Student: What is the target, and where is the site?

Tutor: It is a vesicle-fusing ATPase from Arabidopsis, possibly a single domain. The site is a leucine-rich helical surface and its neighbouring loops, edged with charged residues.

Student: The target sequence is: MAGARSKADVTSPLRYDERLRILEAATEKMRKEGALDSNLNLGVIASRTVNYDRPELELLVRLAQGNALSTQLLRKRGDPTTEGLKLTIGDFTSAMVDVKPASENESSSSSP

The starting design, an 81-residue minibinder, is: MASEEEDEFLRRFERLLELFDERPVRPLFEGFIDSLELRRRRRAPLRYYAESNGGSPEEAERAIKIFEAIIELYRKWQSKQ

Here is the predicted structure of the unmutated complex.
């Protein structure tokens, strides 16, 4: 039975380029529709998501998508429009509060 | 008076549904519904999500009811398509 996670399955966190590819794949529809903010650099998100695995990165993108629309519904005045409705780095930053890798929840505080 | 604000929020959501097929609404909208359902099931209650968006506890309770109504409206709209 595959309860054994071999060292090869968990030998290392995803590399930067793998995380970037996952983020690019997860945002492909939005990119094709013009829904990514011009200041959104997925490389920055990949550099800030060390130790995230594939499911965590995919969840992060979905929560960031939710944050983009929530801003239109909760904070902006007037009727929603398609103008300015874009996924931004702030949407990802907010989503990182909700999605943390288990390895970052471990105590790693330095001794004084 | 608080119910009037909730009705206004739902009206804005219905307006957004009218734009569903106009880009870029669909992919962001689908992610929004998924995020509400995932938070309901897995990581954080909708109350926590509503509070993270700047609400007091009382405002969060109202937002949770609105979010649940949004999911129901979306499912009904989807079944008509």

How are candidates judged?

Tutor: Each is made from the best design so far, the reference, and compared with it. All structures and outcomes are computed predictions, not measurements.

Student: Are alanine in place of the binder's Phe20, phenylalanine in place of Leu28 and leucine in place of Ser35 expected to increase affinity?

Tutor: Yes, a large increase is expected. Phe28 keeps leucine's contacts with target Ala35, Gln65 and Leu85 and adds Met30, Ala68 and Lys86, plausibly filling that pocket better. Leu35, like serine, meets target Leu63, while position 20 has no lasting contact either way. The swaps share the credit, and this candidate becomes the reference.

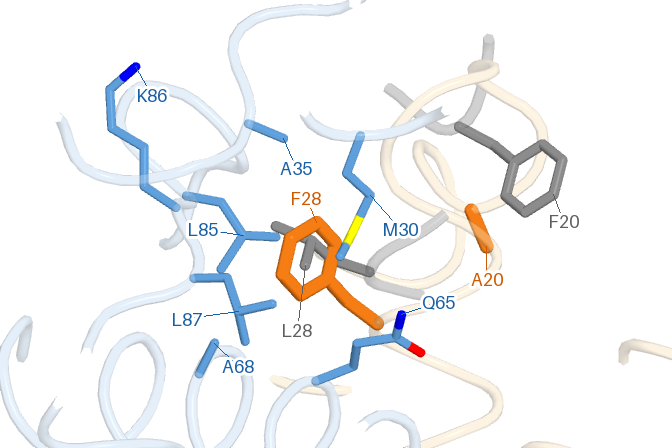
Phenylalanine replacing Leu28 and alanine replacing Phe20, with old side chains gray, new ones orange, and target residues including Met30, Gln65 and Leu85 blue. Here and below, any dashes link polar atoms that lie close in one sampled model; only those that persist from model to model count as bonds in the text.

Student: Do threonine in place of Arg12, glutamine in place of Pro27 and aspartate in place of Gly31 make a better binder?

Tutor: No, a far worse one is predicted. In the reference, Arg12 rests on target Pro80, while binder Pro27 and Gly31 skim the target helix. The candidate cannot be placed reliably, so its contacts offer no explanation.

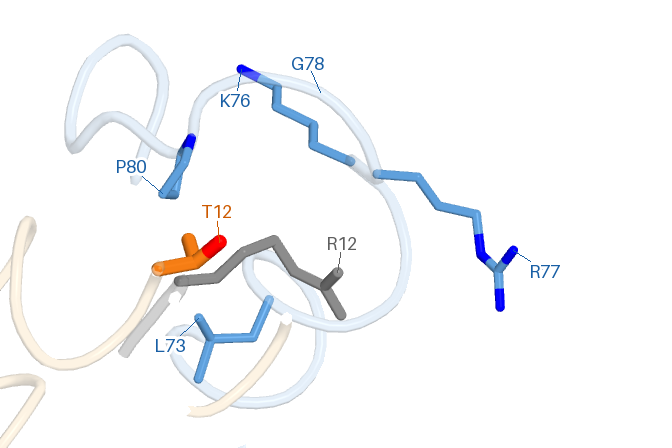
Threonine replacing Arg12, overlaid on the reference pose, near target Arg77 and Pro80.

Student: If the binder carried aspartate in place of Phe28, leucine in place of Phe32 and valine in place of Arg42, would binding strengthen?

Tutor: No, it is predicted to weaken greatly, with no dependable bound arrangement. The swaps remove the pocket's ring, the ring lying on target Gly66, Leu69, Ser70 and Leu73, and a hydrogen bond to target Asp98's backbone. Burying aspartate would probably be costly.

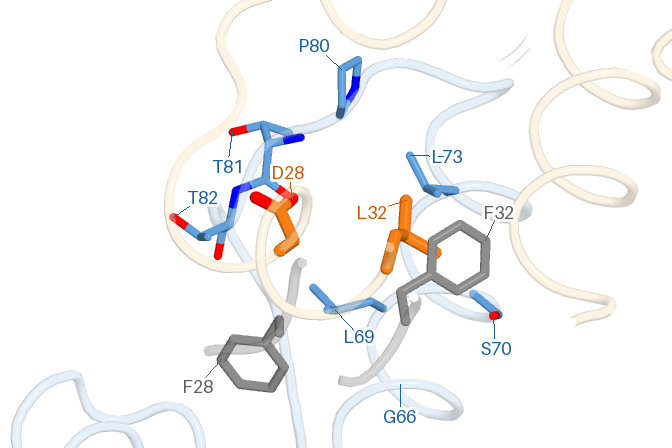
Aspartate replacing Phe28 and leucine replacing Phe32, with target Gly66, Leu69 and Leu73.

Student: Do tyrosine in place of Arg23, histidine in place of Phe28 and asparagine in place of Phe32 disrupt association?

Tutor: Yes, severe disruption is predicted, and the pose is uncertain. Binder Arg23 has no stable contact to lose here, so suspicion falls on trading both phenylalanines for polar groups against a largely nonpolar surface.

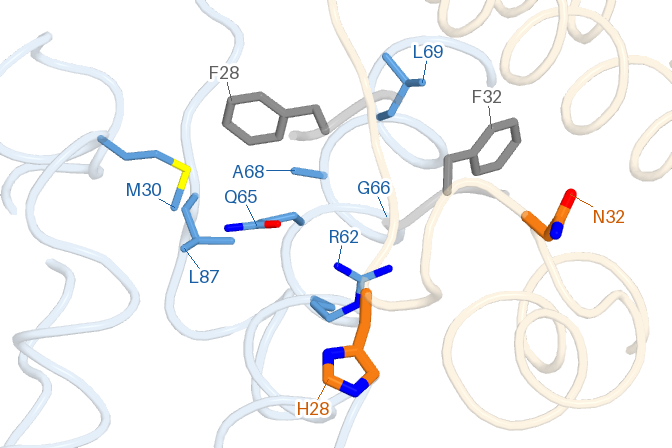
Histidine replacing Phe28 and asparagine replacing Phe32, overlaid on the reference pose, with target Met30, Gln65 and Leu69.

Student: Is a candidate with glycine in place of Phe29, tryptophan in place of Leu35 and lysine in place of Arg43 better, worse or the same?

Tutor: Far worse, as modelled, with no trustworthy placement. Glycine removes a ring touching target Leu69 and may loosen the binder's helix, while tryptophan may crowd target Leu63. Neither effect is isolated.

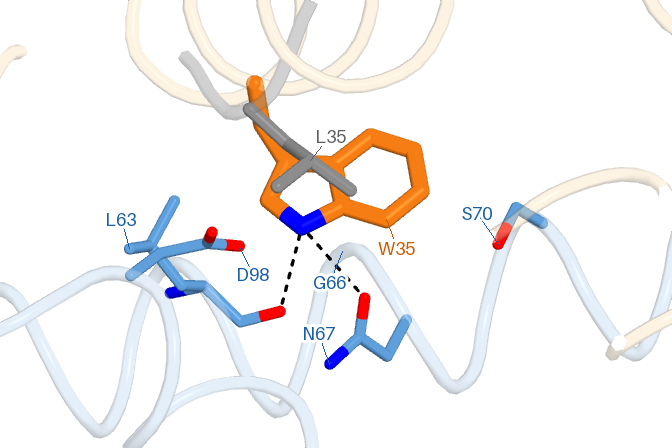
Tryptophan replacing Leu35, near target Leu63, Gly66 and Asn67.

Student: Should leucine in place of Phe9, glutamate in place of Leu16 and histidine in place of Leu35 raise affinity?

Tutor: No, a large decrease is expected. The binder shifts, and position 9 leaves target Leu73 and Leu74 for Pro80. Glu16 gives up target Leu73 and Pro80 but hydrogen-bonds to Thr81 and Thr82, while binder His35 still meets target Leu63. The polar bonds apparently cannot repay the lost packing.

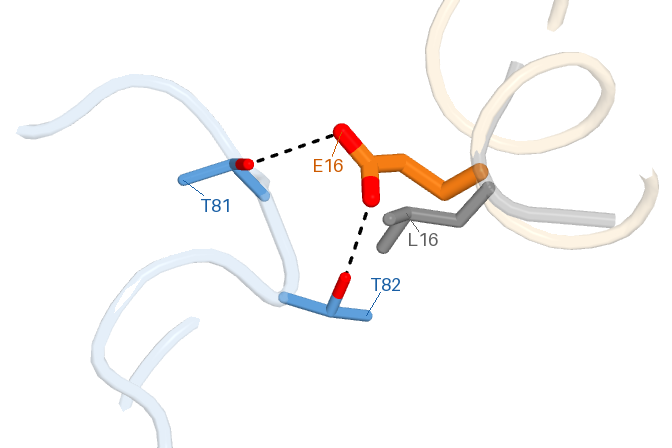
Glutamate replacing Leu16 near target Thr81 and Thr82, with the old binder overlaid on the new pose.

Student: Do methionine in place of Arg12, aspartate in place of Pro27 and phenylalanine in place of Leu35 improve the binder?

Tutor: No, it is predicted to be much worse. The original residues lie by target Pro80, Gln65 and Leu63, respectively. Without a credible new pose, the cause remains open.

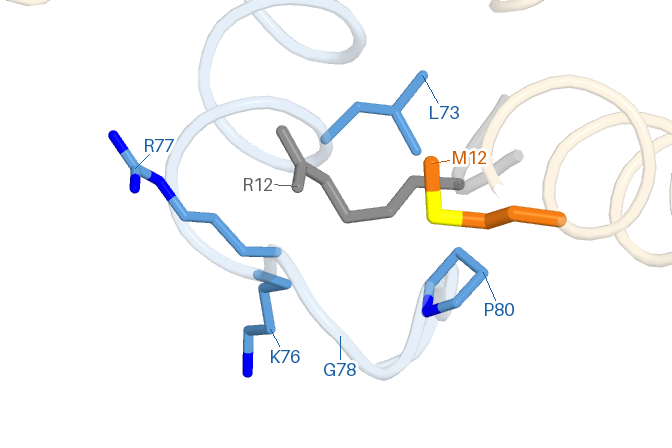
Methionine replacing Arg12, near target Leu73, Arg77 and Pro80.

Student: With only glutamate in place of Arg12, would binding get stronger?

Tutor: No, it is expected to weaken. Both side chains lean on target Pro80, so the contacts do not explain the cost of this charge reversal.

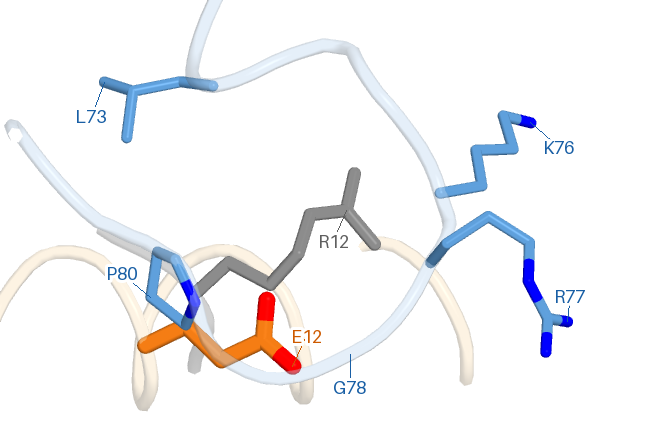
Glutamate replacing Arg12, near target Arg77, Gly78 and Pro80.

Student: Do aspartate in place of Gly31, tyrosine in place of Leu46 and leucine in place of Arg47 disrupt association?

Tutor: Yes, severely in the prediction, which leaves the pose unresolved. Binder positions 46 and 47 have no regular partners, but Gly31 grazes target Arg62, Leu63 and Gly66. Both candidates carrying Asp31 fare badly, suggesting little room there, though neither isolates it.

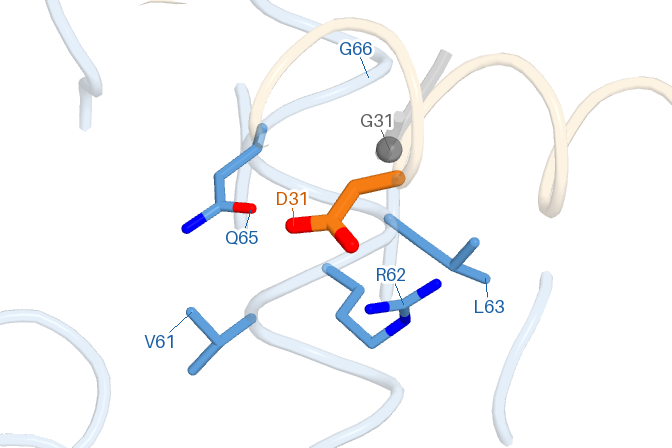
Aspartate replacing Gly31, overlaid on the reference pose, near target Arg62, Leu63 and Gly66.

Student: Is arginine in place of Pro24 better, worse or the same for binding?

Tutor: Better, by prediction. Arginine keeps the contact with target Glu33 and hydrogen-bonds to the backbone of target Thr82 and Leu85. Its long side chain offers donors that proline lacks, which probably explains the gain. This is now the reference.

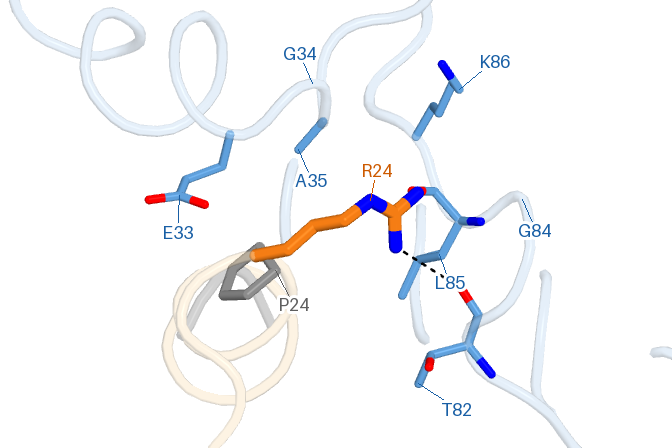
Arginine replacing Pro24, with target Glu33, Thr82 and Leu85.

Student: Are leucine in place of Phe13, proline in place of Arg23 and serine in place of Arg24 expected to increase affinity?

Tutor: No, a large drop is expected. Leu13 loses hold of target Leu73, and binder Pro23 only brushes target Glu33. Serine still touches Glu33 but seems too short for arginine's backbone bonds.

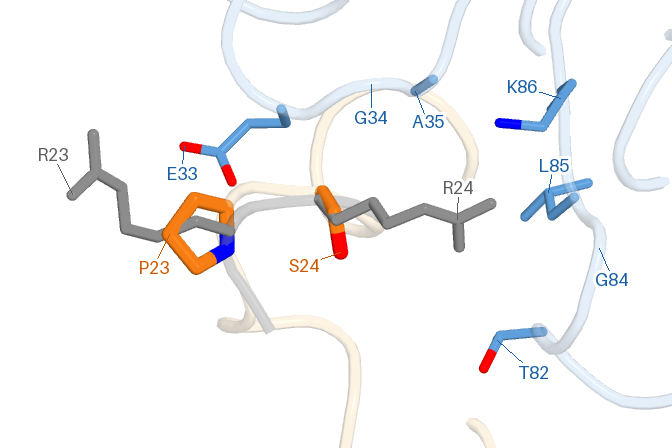
Serine replacing Arg24 and proline replacing Arg23, with target Glu33, Thr82 and Leu85.

Student: Does arginine in place of Ile66 make a better binder?

Tutor: No, it is predicted to be about the same. Neither side chain on the binder's third helix engages the target consistently, and the reference stands.

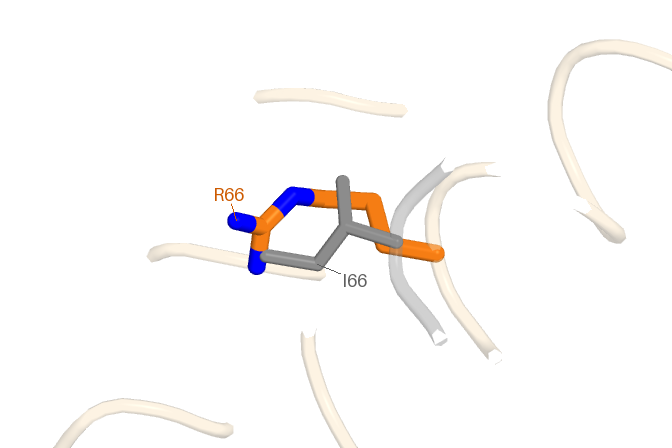
Arginine replacing Ile66, with no target residue close enough to draw.

Student: With serine in place of Ala2, serine in place of Phe13 and leucine in place of Val25, would binding strengthen?

Tutor: No, modelled binding weakens. Ser13 hardly reaches target Leu73, and position 25 trades packing against target Thr82 for a glancing contact with Leu85. Binder Asp21 also approaches target Glu33, which may add repulsion.

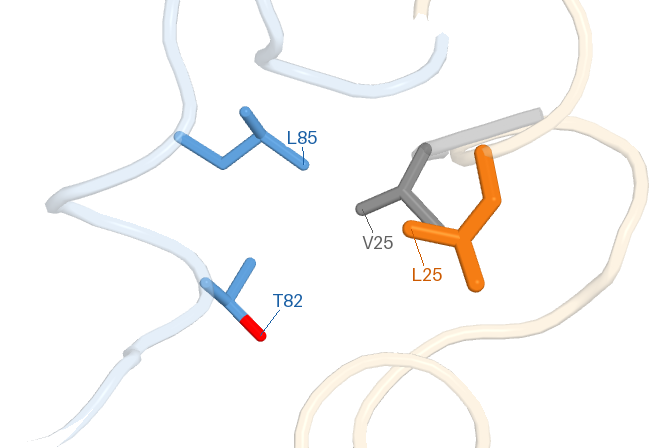
Leucine replacing Val25, near target Thr82 and Leu85.

Student: Do glutamates in place of Arg12, Arg15 and Tyr49 disrupt association?

Tutor: No, association is predicted to be strongly promoted, and this becomes the reference. Position 12 loses backbone bonds to target Leu73 and Arg75, keeps Gly78 and Pro80, and gains a salt bridge to Arg77. Binder Glu5 and Phe9 also engage that arginine. Position 15 loses its bridge to target Asp79, and position 49 still lacks a steady partner.

Student: How does that fit the earlier Glu12 candidate?

Tutor: That one retains binder Arg15, Pro24 and Tyr49, so context apparently matters. Changing both arginines may steer the first helix from target Asp79 toward Arg77, but no single swap earns the credit.

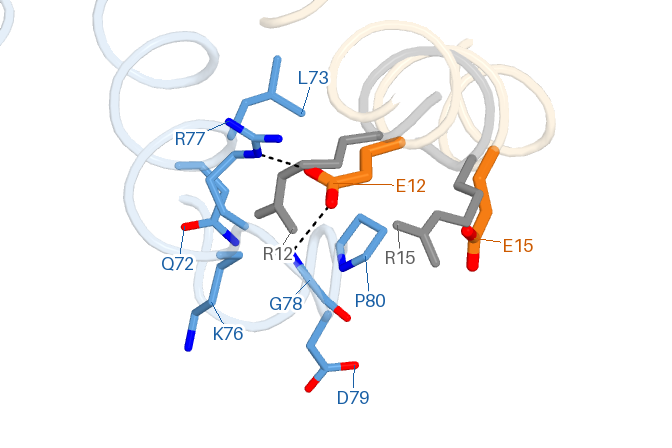
Glutamates replacing Arg12 and Arg15, with target Arg77, Asp79 and Pro80.

Student: Is a candidate with glycine in place of Arg24, glutamate in place of Asp34 and arginine in place of Ile66 better, worse or the same?

Tutor: Worse, as computed. Glu34 preserves aspartate's bridge to target Arg62 and adds packing on Leu59 and Leu63. Glycine, however, forfeits the bonds to target Thr82 and Leu85, and the hold on Arg77 loosens. Binder position 66 remains uninvolved.

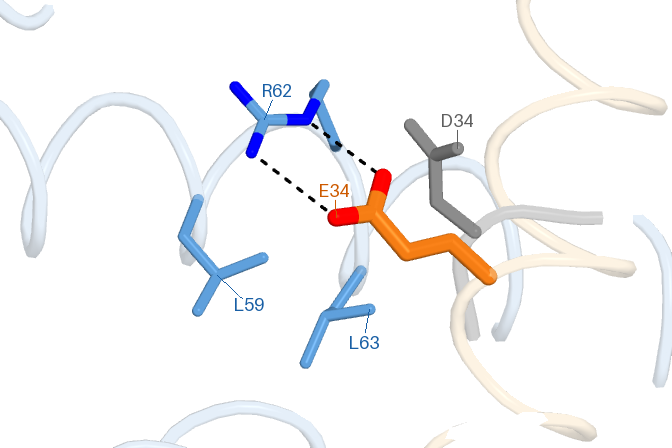
Glutamate replacing Asp34, with target Leu59, Arg62 and Leu63.

Student: Should glycine in place of Arg24 alone increase affinity?

Tutor: No, a decrease is expected. The same backbone bonds vanish, as do the same contacts with target Arg77. This suggests that binder Arg24 helps position the first helix as well as gripping the target loop.

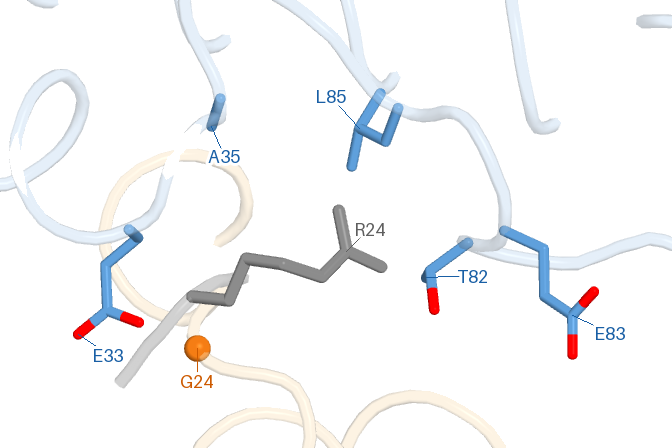
Glycine replacing Arg24, near target Glu33, Thr82 and Leu85.

Student: Does serine in place of Pro27 make a better binder?

Tutor: No, a far worse one is predicted. Serine hydrogen-bonds to target Gln65 but abandons Met30, and the salt bridges from binder Glu5 and Arg23 disappear. Proline's rigid, nonpolar ring may both suit the methionine and shape the start of the binder's second helix.

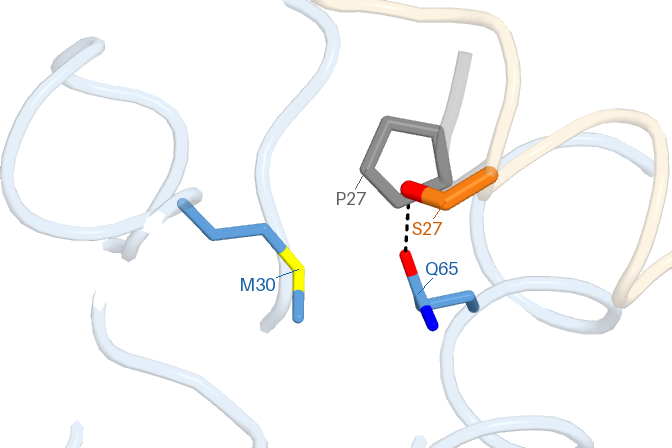
Serine replacing Pro27, with target Met30 and Gln65.

Student: If the binder carried leucine in place of Gly54, would binding strengthen?

Tutor: No, predicted binding stays about the same. This loop position has no persistent target contact with either residue, and the reference keeps glycine.

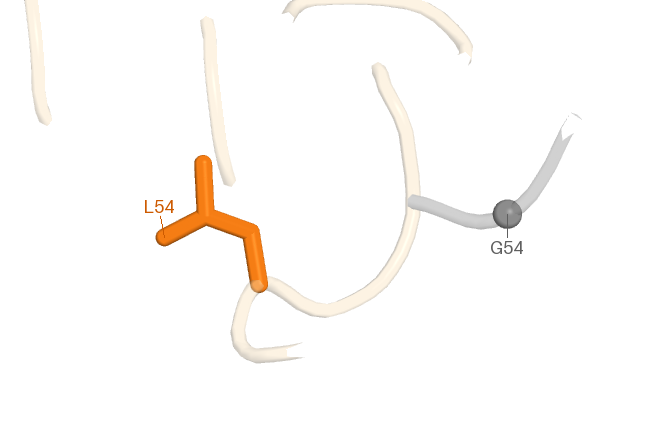
Leucine replacing Gly54, with the old binder overlaid on the new pose and no target residue nearby.

Student: Do alanine in place of Arg23, serine in place of Pro27 and lysine in place of Arg39 disrupt association?

Tutor: Yes, major disruption is predicted. Lysine preserves the bridge to target Asp98, but alanine loses the one to Glu33, and bridges to Arg77 also go. Serine again trades target Met30 for Gln65 and, given its effect alone, could account for the decline.

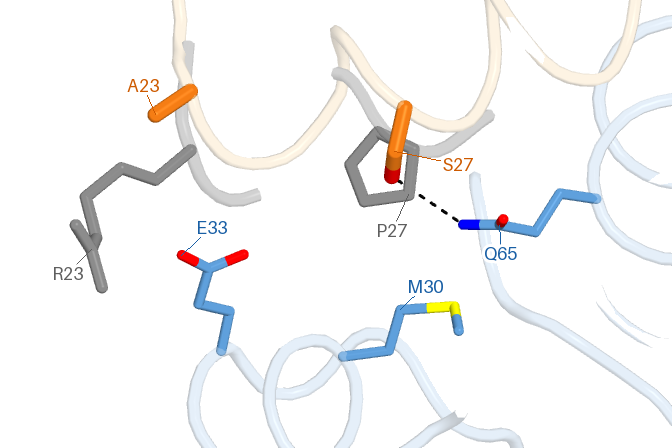
Serine replacing Pro27 and alanine replacing Arg23, with target Met30, Glu33 and Gln65.

Student: Which design is best overall?

Tutor: The one carrying Glu12, Glu15, Ala20, Arg24, Phe28, Leu35 and Glu49. It is predicted to bind far better than the start, with a confidently modelled interface.

Its sequence is: MASEEEDEFLREFEELLELADERRVRPFFEGFIDLLELRRRRRAPLRYEAESNGGSPEEAERAIKIFEAIIELYRKWQSKQ

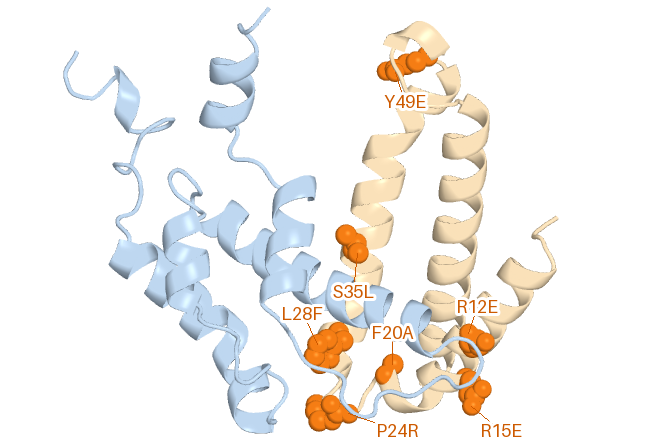
The final complex, with the target pale blue, the binder pale orange and side chains that differ from the start as orange spheres.

Student: What does this target want from a binder?

Tutor: The predictions favor a nonpolar core. Binder Phe28 fills the pocket around target Met30, Ala68 and Leu85, binder Phe29 and Phe32 cover target Leu69, and binder Leu35 meets target Leu63. The binder's Leu16, Leu19 and Val25 gather around target Thr82. Single swaps give the clearest support to binder Pro27, rigid against target Met30, and binder Arg24, donating hydrogen bonds to the target loop's backbone.

At the rim, they favor complementary charges: binder Glu5 and Glu12 for target Arg77, binder Arg23 for target Glu33, an acid at position 34 for target Arg62, and binder Arg39 and Arg42 for target Asp98. Glu12 is favored only in combination with other swaps.

They disfavor serine at 27 and glycine at 24 and, less certainly because those swaps come in groups, polar residues in the core, aspartate at 31 and bulky rings at 35. Swaps at the remote positions 54 and 66 are expected to change little.